Tuning a nanobody against a HEPN domain protein from Sedimentibacter

The surface this nanobody covers is mostly helical, with some neighbouring loop, and it mixes hydrophobic side chains with charged ones. It belongs to a HEPN domain-containing protein from Sedimentibacter.

The target sequence: MATYLEIAENEYKFLIETLEIGDYANVAYKSQQASEKYLKHLVEIKGEPSKNVRELLHTHSLQSLYRYLKNTLDIEIELDISELSLLTSLYYDVRYPNINYFIPDKREAMLYIEITKEIRRKVLAIIEE

The starting nanobody: EVQLVESGGGTVQPGGSLRLSCEVSGTNFNAIAMGWDRQAPGKQRELVATILPNGIAAYADSVKGRFAISRDKDKNTVYLEMNNLKPEDTAVYYCDVSRLGTRDRPREESWGQGTQVTVSS

Structure prediction before any mutation:
Amino acid sequence: MATYLEIAENEYKFLIETLEIGDYANVAYKSQQASEKYLKHLVEIKGEPSKNVRELLHTHSLQSLYRYLKNTLDIEIELDISELSLLTSLYYDVRYPNINYFIPDKREAMLYIEITKEIRRKVLAIIEE
Amino acid sequence: EVQLVESGGGTVQPGGSLRLSCEVSGTNFNAIAMGWDRQAPGKQRELVATILPNGIAAYADSVKGRFAISRDKDKNTVYLEMNNLKPEDTAVYYCDVSRLGTRDRPREESWGQGTQVTVSS
Repeated sequence: MATYLEIAENEYKFLIETLEIGDYANVAYKSQQASEKYLKHLVEIKGEPSKNVRELLHTHSLQSLYRYLKNTLDIEIELDISELSLLTSLYYDVRYPNINYFIPDKREAMLYIEITKEIRRKVLAIIEE
Repeated sequence: EVQLVESGGGTVQPGGSLRLSCEVSGTNFNAIAMGWDRQAPGKQRELVATILPNGIAAYADSVKGRFAISRDKDKNTVYLEMNNLKPEDTAVYYCDVSRLGTRDRPREESWGQGTQVTVSS
């Protein structure tokens, strides 16, 4: 069974290739998915088993995962809530034909990748402590 | 109404350095992405660098390692430090402010008038 970290790393490594072929909607989606899995990995390895944690691990909300890590577990990780909310919206807004659907441009995709890289860097630093 | 005032352009020799500045007013500086685009004669405008309020930055491949974008929230200013300048960096440089697009809030971009950078011997 793959860990959240293994899944996150696999999705992360394909971001650059996806950007290069111009599939910016998938860059957006995979950026959210990788970030979600990085944060879920910390919740799983640092959190205490509970019904609340099991329910939290089903979320796509990056800000909910972050608030648990920061406020409940008091983990020293600094992430921007507005950026987490932005990435969270990409799970829904680039996948389904709905009122919020849009196709990102290259600048947006590049920024999503950079946000994901920062999240990855901070998560990996905590894992290696 | 967003207003952008660019400065810092000029003529330098290859290998030289310049620092561009862009002072922003008429918007919430802490809620937007800012950046620099450039356009050489006869070429399309291209992204040079962009930065989020928290300092996360992205760069075009052609300028990585040579250019650095930064922001000063106290002065509502974004900077582009350009080092090891090459003739191919010659262009008009435009400051931009943008809000990343969503369905409810389309992309919003505003541009300055531009500042000329010329790299020649």

Residues are numbered sequentially along each chain, not by an antibody scheme. Both chains have an R107 and an E108, so ownership matters. Each candidate makes one replacement in the incumbent, the best design so far. All structures and binding effects here come from computation, not measurement.

The binder is first modified through R107Y, and its predicted affinity falls steeply. In the incumbent, this CDR3 arginine forms salt bridges with target D105 and E108. Tyrosine has no positive charge to offer that acidic pair, which may be the trouble, although the candidate's pose is too uncertain to read contacts from.

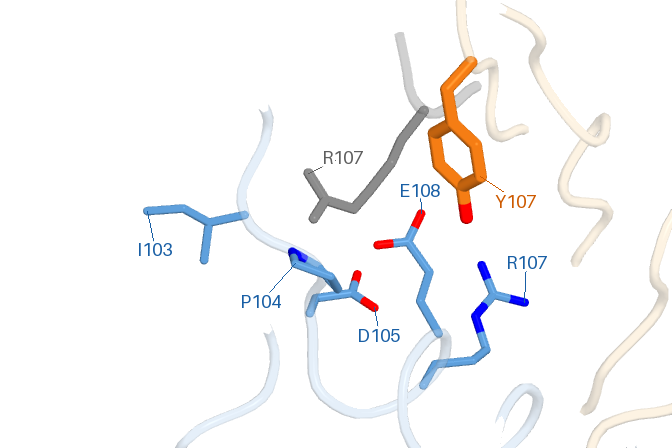
Binder R107Y laid onto the earlier design's pose near target D105 and E108, with the old side chain gray, the new one orange and target residues blue. Throughout, dashed lines are the polar contacts of just the one model drawn; only those that persist from model to model count as bonds in the text.

A33V is evaluated for its effect on binding, and the prediction is strongly favorable. The CDR1 alanine makes no consistent contact, while valine just grazes target R107 and L111. Elsewhere, binder R103 gains contact with target D93, and binder L52 leaves target E83. Valine may fill a small gap, but such light contact hardly explains so large a gain. This candidate becomes the incumbent.

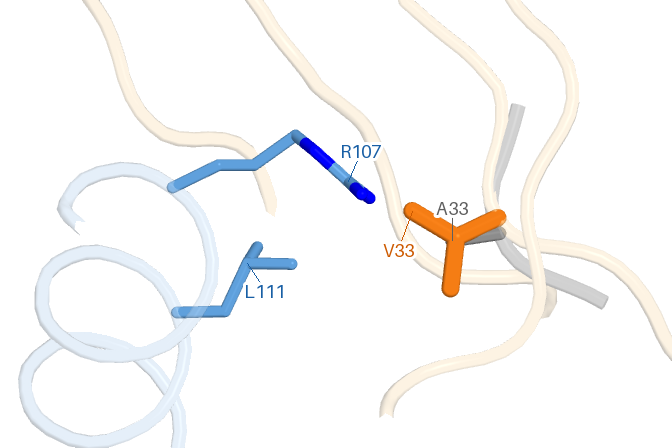
Binder A33V beside target R107 and L111.

S98L, applied to this binder, yields a much looser predicted complex. The CDR3 serine only brushes target R107, whereas leucine presses against target R107 and E108. Binder L100 then trades target L111 for L86, binder G101 loses its backbone hydrogen bond to target E108, and binder R103 shifts from target D93 to N100. The extra bulk seems to push the loop out of place.

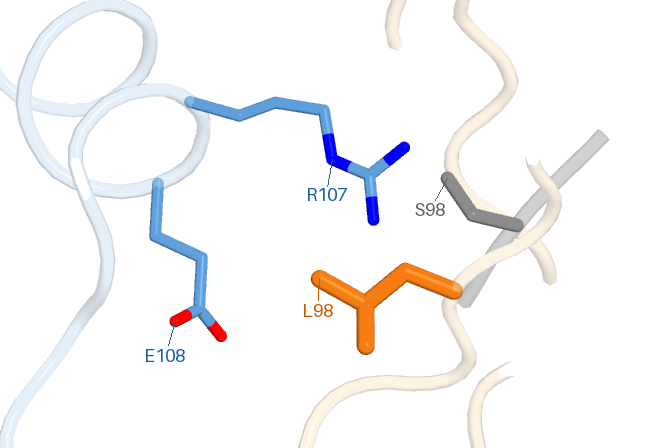
Binder S98L beside target R107 and E108.

With E109Y, predicted affinity rises. The CDR3 glutamate forms a salt bridge with target R107 but also sits near the like charge of target D105. Tyrosine lies against that arginine and removes the repulsion, apparently a worthwhile exchange. E109Y joins A33V in the incumbent.

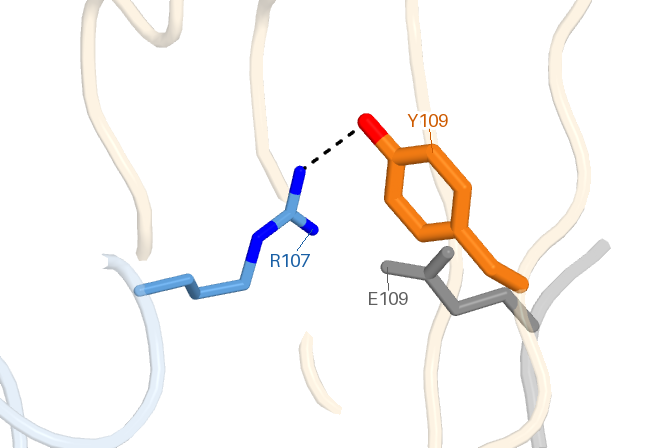
Binder E109Y beside target R107.

For D96G, the computed call on binding is neutral. Glycine gives up this CDR3 aspartate's salt bridge to target R107, and binder W111 comes into contact with the arginine, perhaps compensating. The incumbent keeps D96.

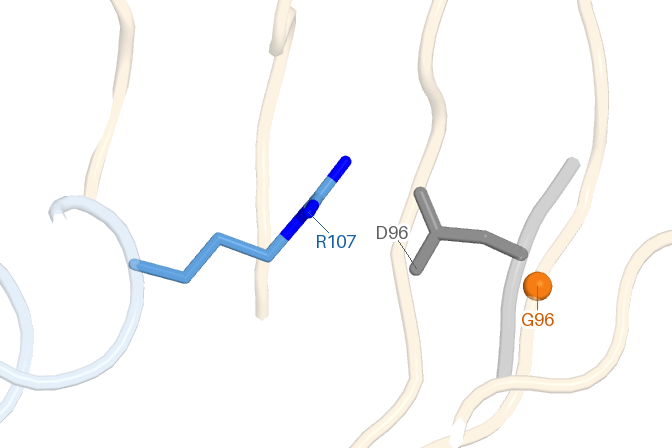
Binder D96G beside target R107.

R107K yields a far weaker binder in the prediction. The binder's arginine hydrogen-bonds to the backbone of target I103 and pairs with both target D105 and E108. Lysine keeps the I103 and E108 interactions but loses D105. Charge alone appears insufficient, probably because arginine's broad guanidinium group can span both acids.

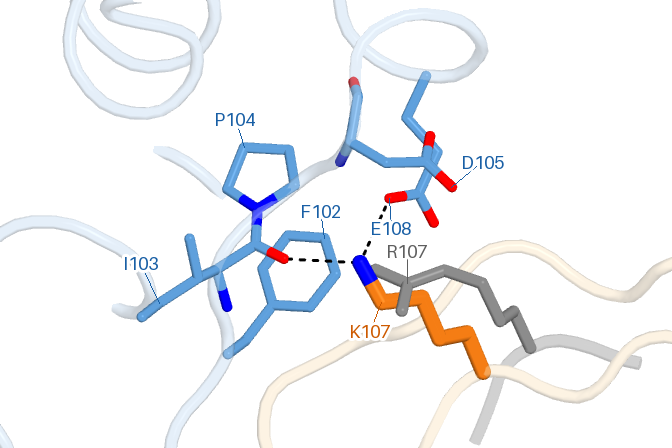
Binder R107K among target I103, D105 and E108.

L52F changes CDR2, and modelled affinity drops sharply. Leucine nestles against target L111 and I115, a natural hydrophobic match. A rigid aromatic ring may be too large here, but no reliable pose emerges to confirm that.

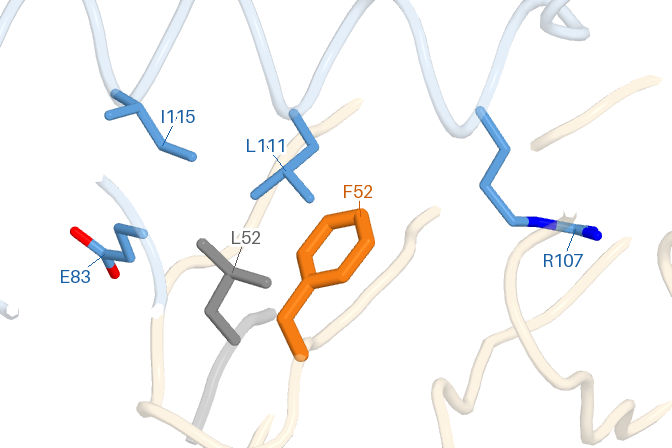
Binder L52F near target L111 and I115.

The predicted effect of G101N on binding is neutral. Asparagine preserves the glycine's hydrogen bond to target E108, which uses the binder's backbone and so needs no particular side chain. It also touches target F102, and binder Y109 reaches target D105, without evident benefit. Glycine stays.

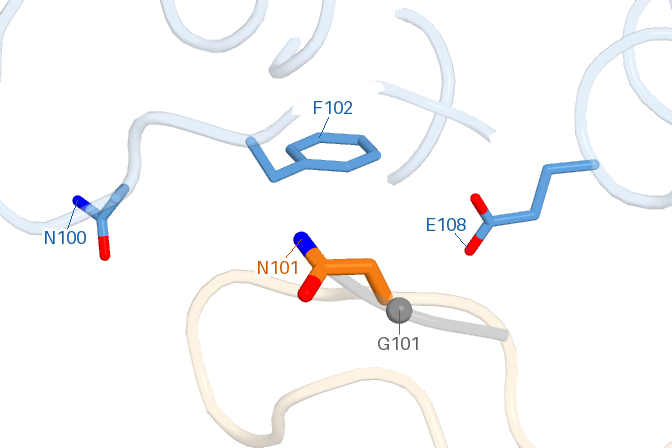
Binder G101N near target F102 and E108.

R103G gives a binder predicted to be about equivalent to the incumbent. Removing this CDR3 side chain sacrifices a salt bridge with target D93 and packing against target D93 and N100. The backbone hydrogen bond to D93 survives, suggesting that the side chain contributes little. The replacement is not carried forward.

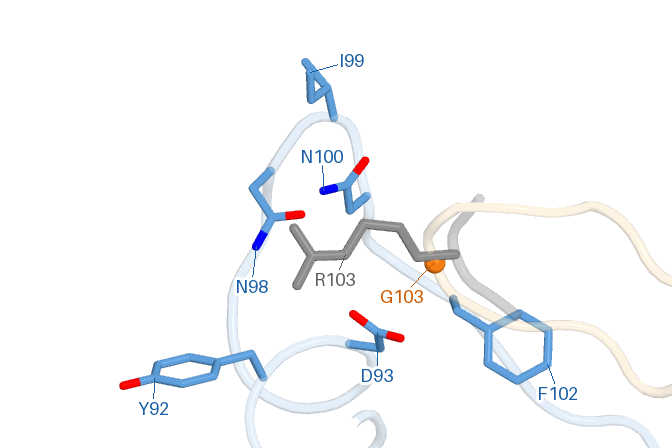
Binder R103G near target D93 and N100.

Through Y109D the binder regains an acid, and its expected affinity plunges. Tyrosine rests on target R107, which the short aspartate scarcely reaches. Binder L100 also moves from target L111 to L86, and binder R107 loses its packing against target D105. Since tyrosine outdoes glutamate too, this position seems to prefer a broad, uncharged side chain to an acid.

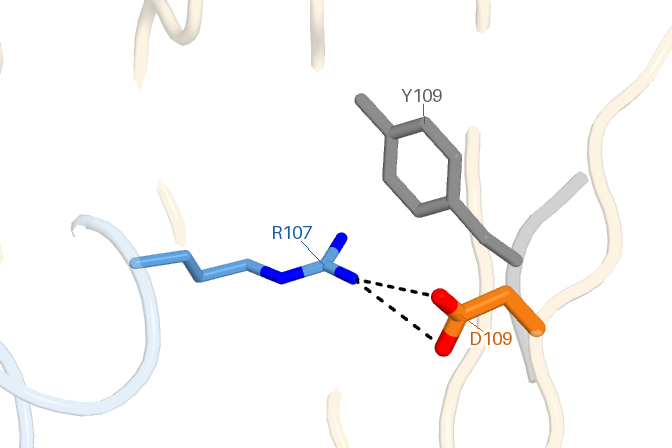
Binder Y109D beside target R107.

N54F is assessed next, and the binding prediction is unfavorable. The CDR2 asparagine hydrogen-bonds to target E83. Phenylalanine instead lies against target D80, S82 and E83, while binder I56 and L100 pick up target E83 and L86, respectively. Despite the added contact, a nonpolar ring is probably a poor substitute for a hydrogen bond donor beside these acids.

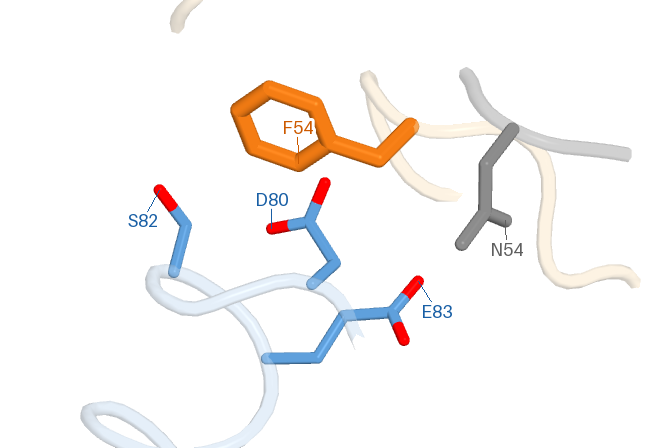
Binder N54F beside target D80, S82 and E83.

N54S yields a tighter predicted binder. Serine hydrogen-bonds to target E83 just as asparagine does, so the contacts do not explain the gain, though a smaller donor may fit more easily. N54S enters the incumbent alongside A33V/E109Y.

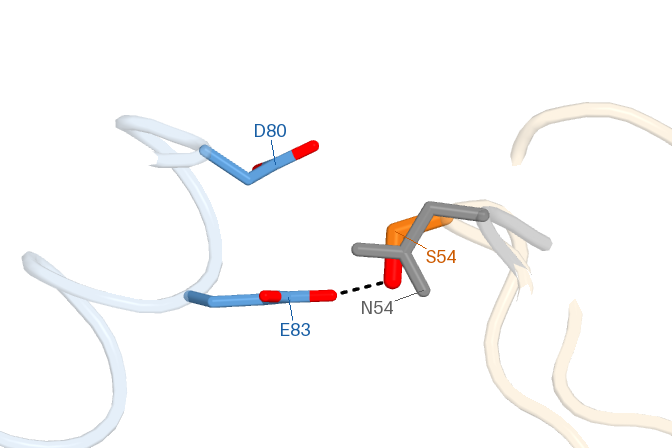
Binder N54S near target D80 and E83.

With I56Y, computed affinity falls a long way. The CDR2 isoleucine sits against target E114, I115 and E118. Tyrosine keeps these neighbours, reaches target E83 and hydrogen-bonds to target K122, but binder T50 loses contact with target R107. Making room for the ring may disturb how CDR2 sits.

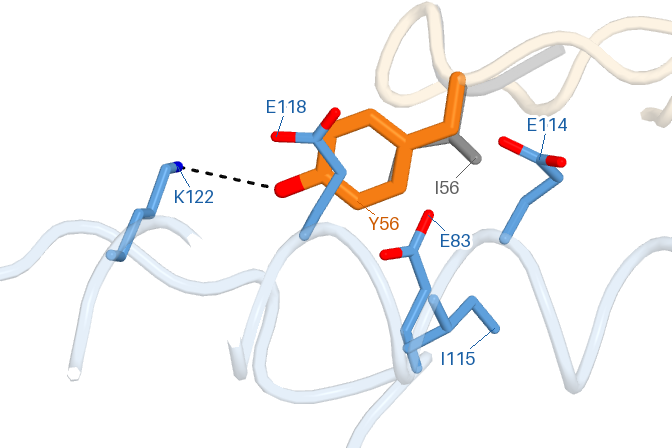
Binder I56Y among target E83, E114, I115, E118 and K122.

E108Y is judged neutral for predicted binding. Neither the glutamate nor the tyrosine at this CDR3 position makes lasting contact with the target, which fits the lack of effect. The incumbent is unchanged.

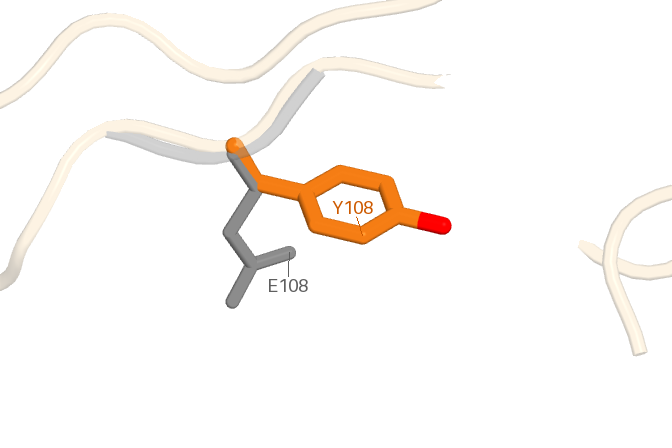
Binder E108Y, with no target residue close enough to be drawn.

R103K produces a binder expected to match the incumbent. Lysine still touches target D93 but lacks the arginine's salt bridge and backbone hydrogen bond, while binder L52 regains target E83. With glycine also tolerated, neither interaction at position 103 looks essential. Arginine remains.

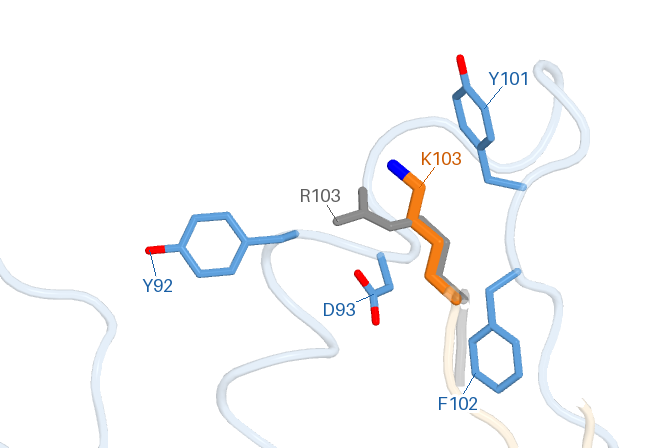
Binder R103K near target Y92 and D93.

Under S98E, predicted affinity declines. The incumbent's serine has no stable target contact. Glutamate gains a salt bridge to target R107 but brings its charge close to target D105 and E108. Binder V33 settles against target L111 while binder L100 loses it. S98L breaks that same L100 contact, so crowding may be the shared problem, with repulsion an additional one here.

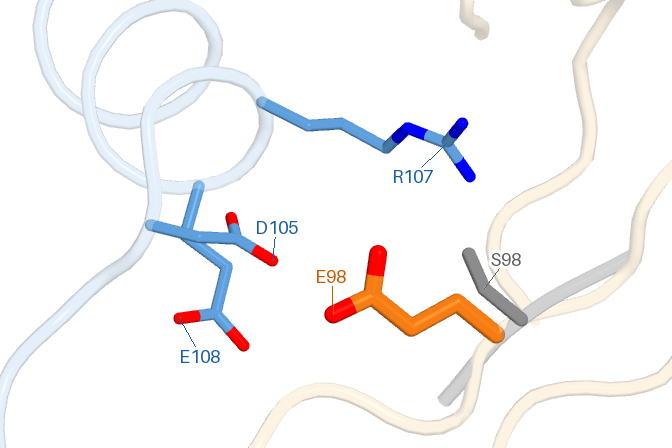
Binder S98E among target D105, R107 and E108.

For R107H, the computed verdict on binding is unfavorable. Histidine touches target D105 and E108 and hydrogen-bonds to the latter, but the arginine's two salt bridges and its bond to the target I103 backbone disappear. Binder L100 also loses target L111. Histidine's smaller penalty than lysine's may reflect its continued contact with both acids.

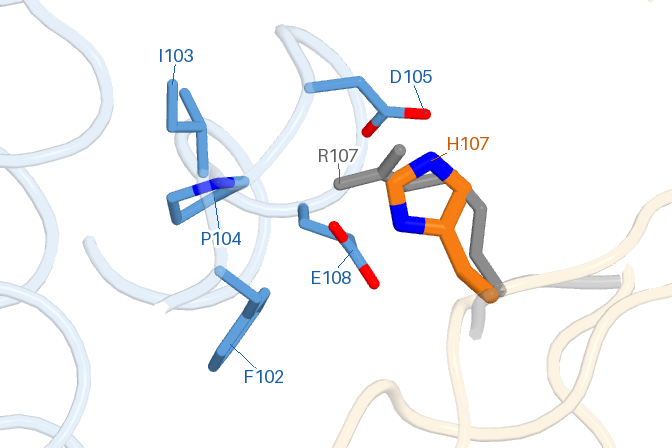
Binder R107H among target I103, D105 and E108.

The best design overall carries A33V/N54S/E109Y. It is predicted to bind far better than the starting nanobody, and its interface is modelled with confidence.

The final sequence: EVQLVESGGGTVQPGGSLRLSCEVSGTNFNAIVMGWDRQAPGKQRELVATILPSGIAAYADSVKGRFAISRDKDKNTVYLEMNNLKPEDTAVYYCDVSRLGTRDRPREYSWGQGTQVTVSS

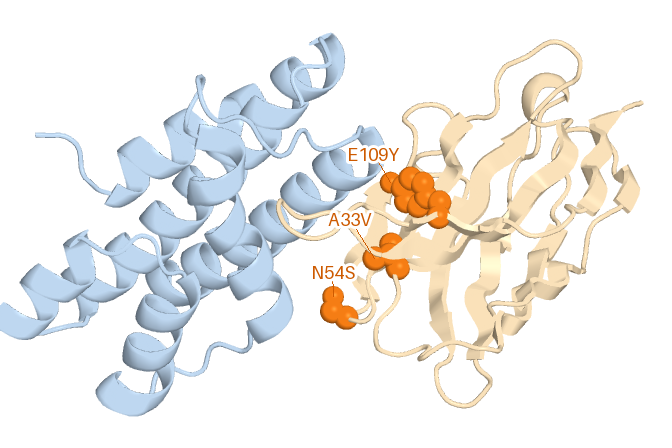
The whole final complex, with the target pale blue, the binder pale orange and the side chains that differ from the start shown as orange spheres.

What the predictions favor against this target is a close hydrophobic fit bordered by well-placed polar groups. Binder L47, T50, L52, I56, A58 and L100 cover the helical stretch from target R107 to E118, with valine preferred to alanine at binder position 33. Positions 52 and 56 do better with their branched aliphatic side chains than with the aromatic rings tried.

On the polar side, the predictions favor arginine at binder position 107, spanning target D105 and E108, and a small hydrogen bond donor at 54, facing target E83. Tyrosine suits binder position 109, where it lies against target R107 and, in the final model, hydrogen-bonds to target D105. Binder D37 and D96 both pair with target R107, though D96 appears dispensable, and binder positions 101, 103 and 108 tolerate the replacements tried. The things to avoid are bulk at binder positions 54 and 98, and acids at 98 or 109, close to the target's own negative charges.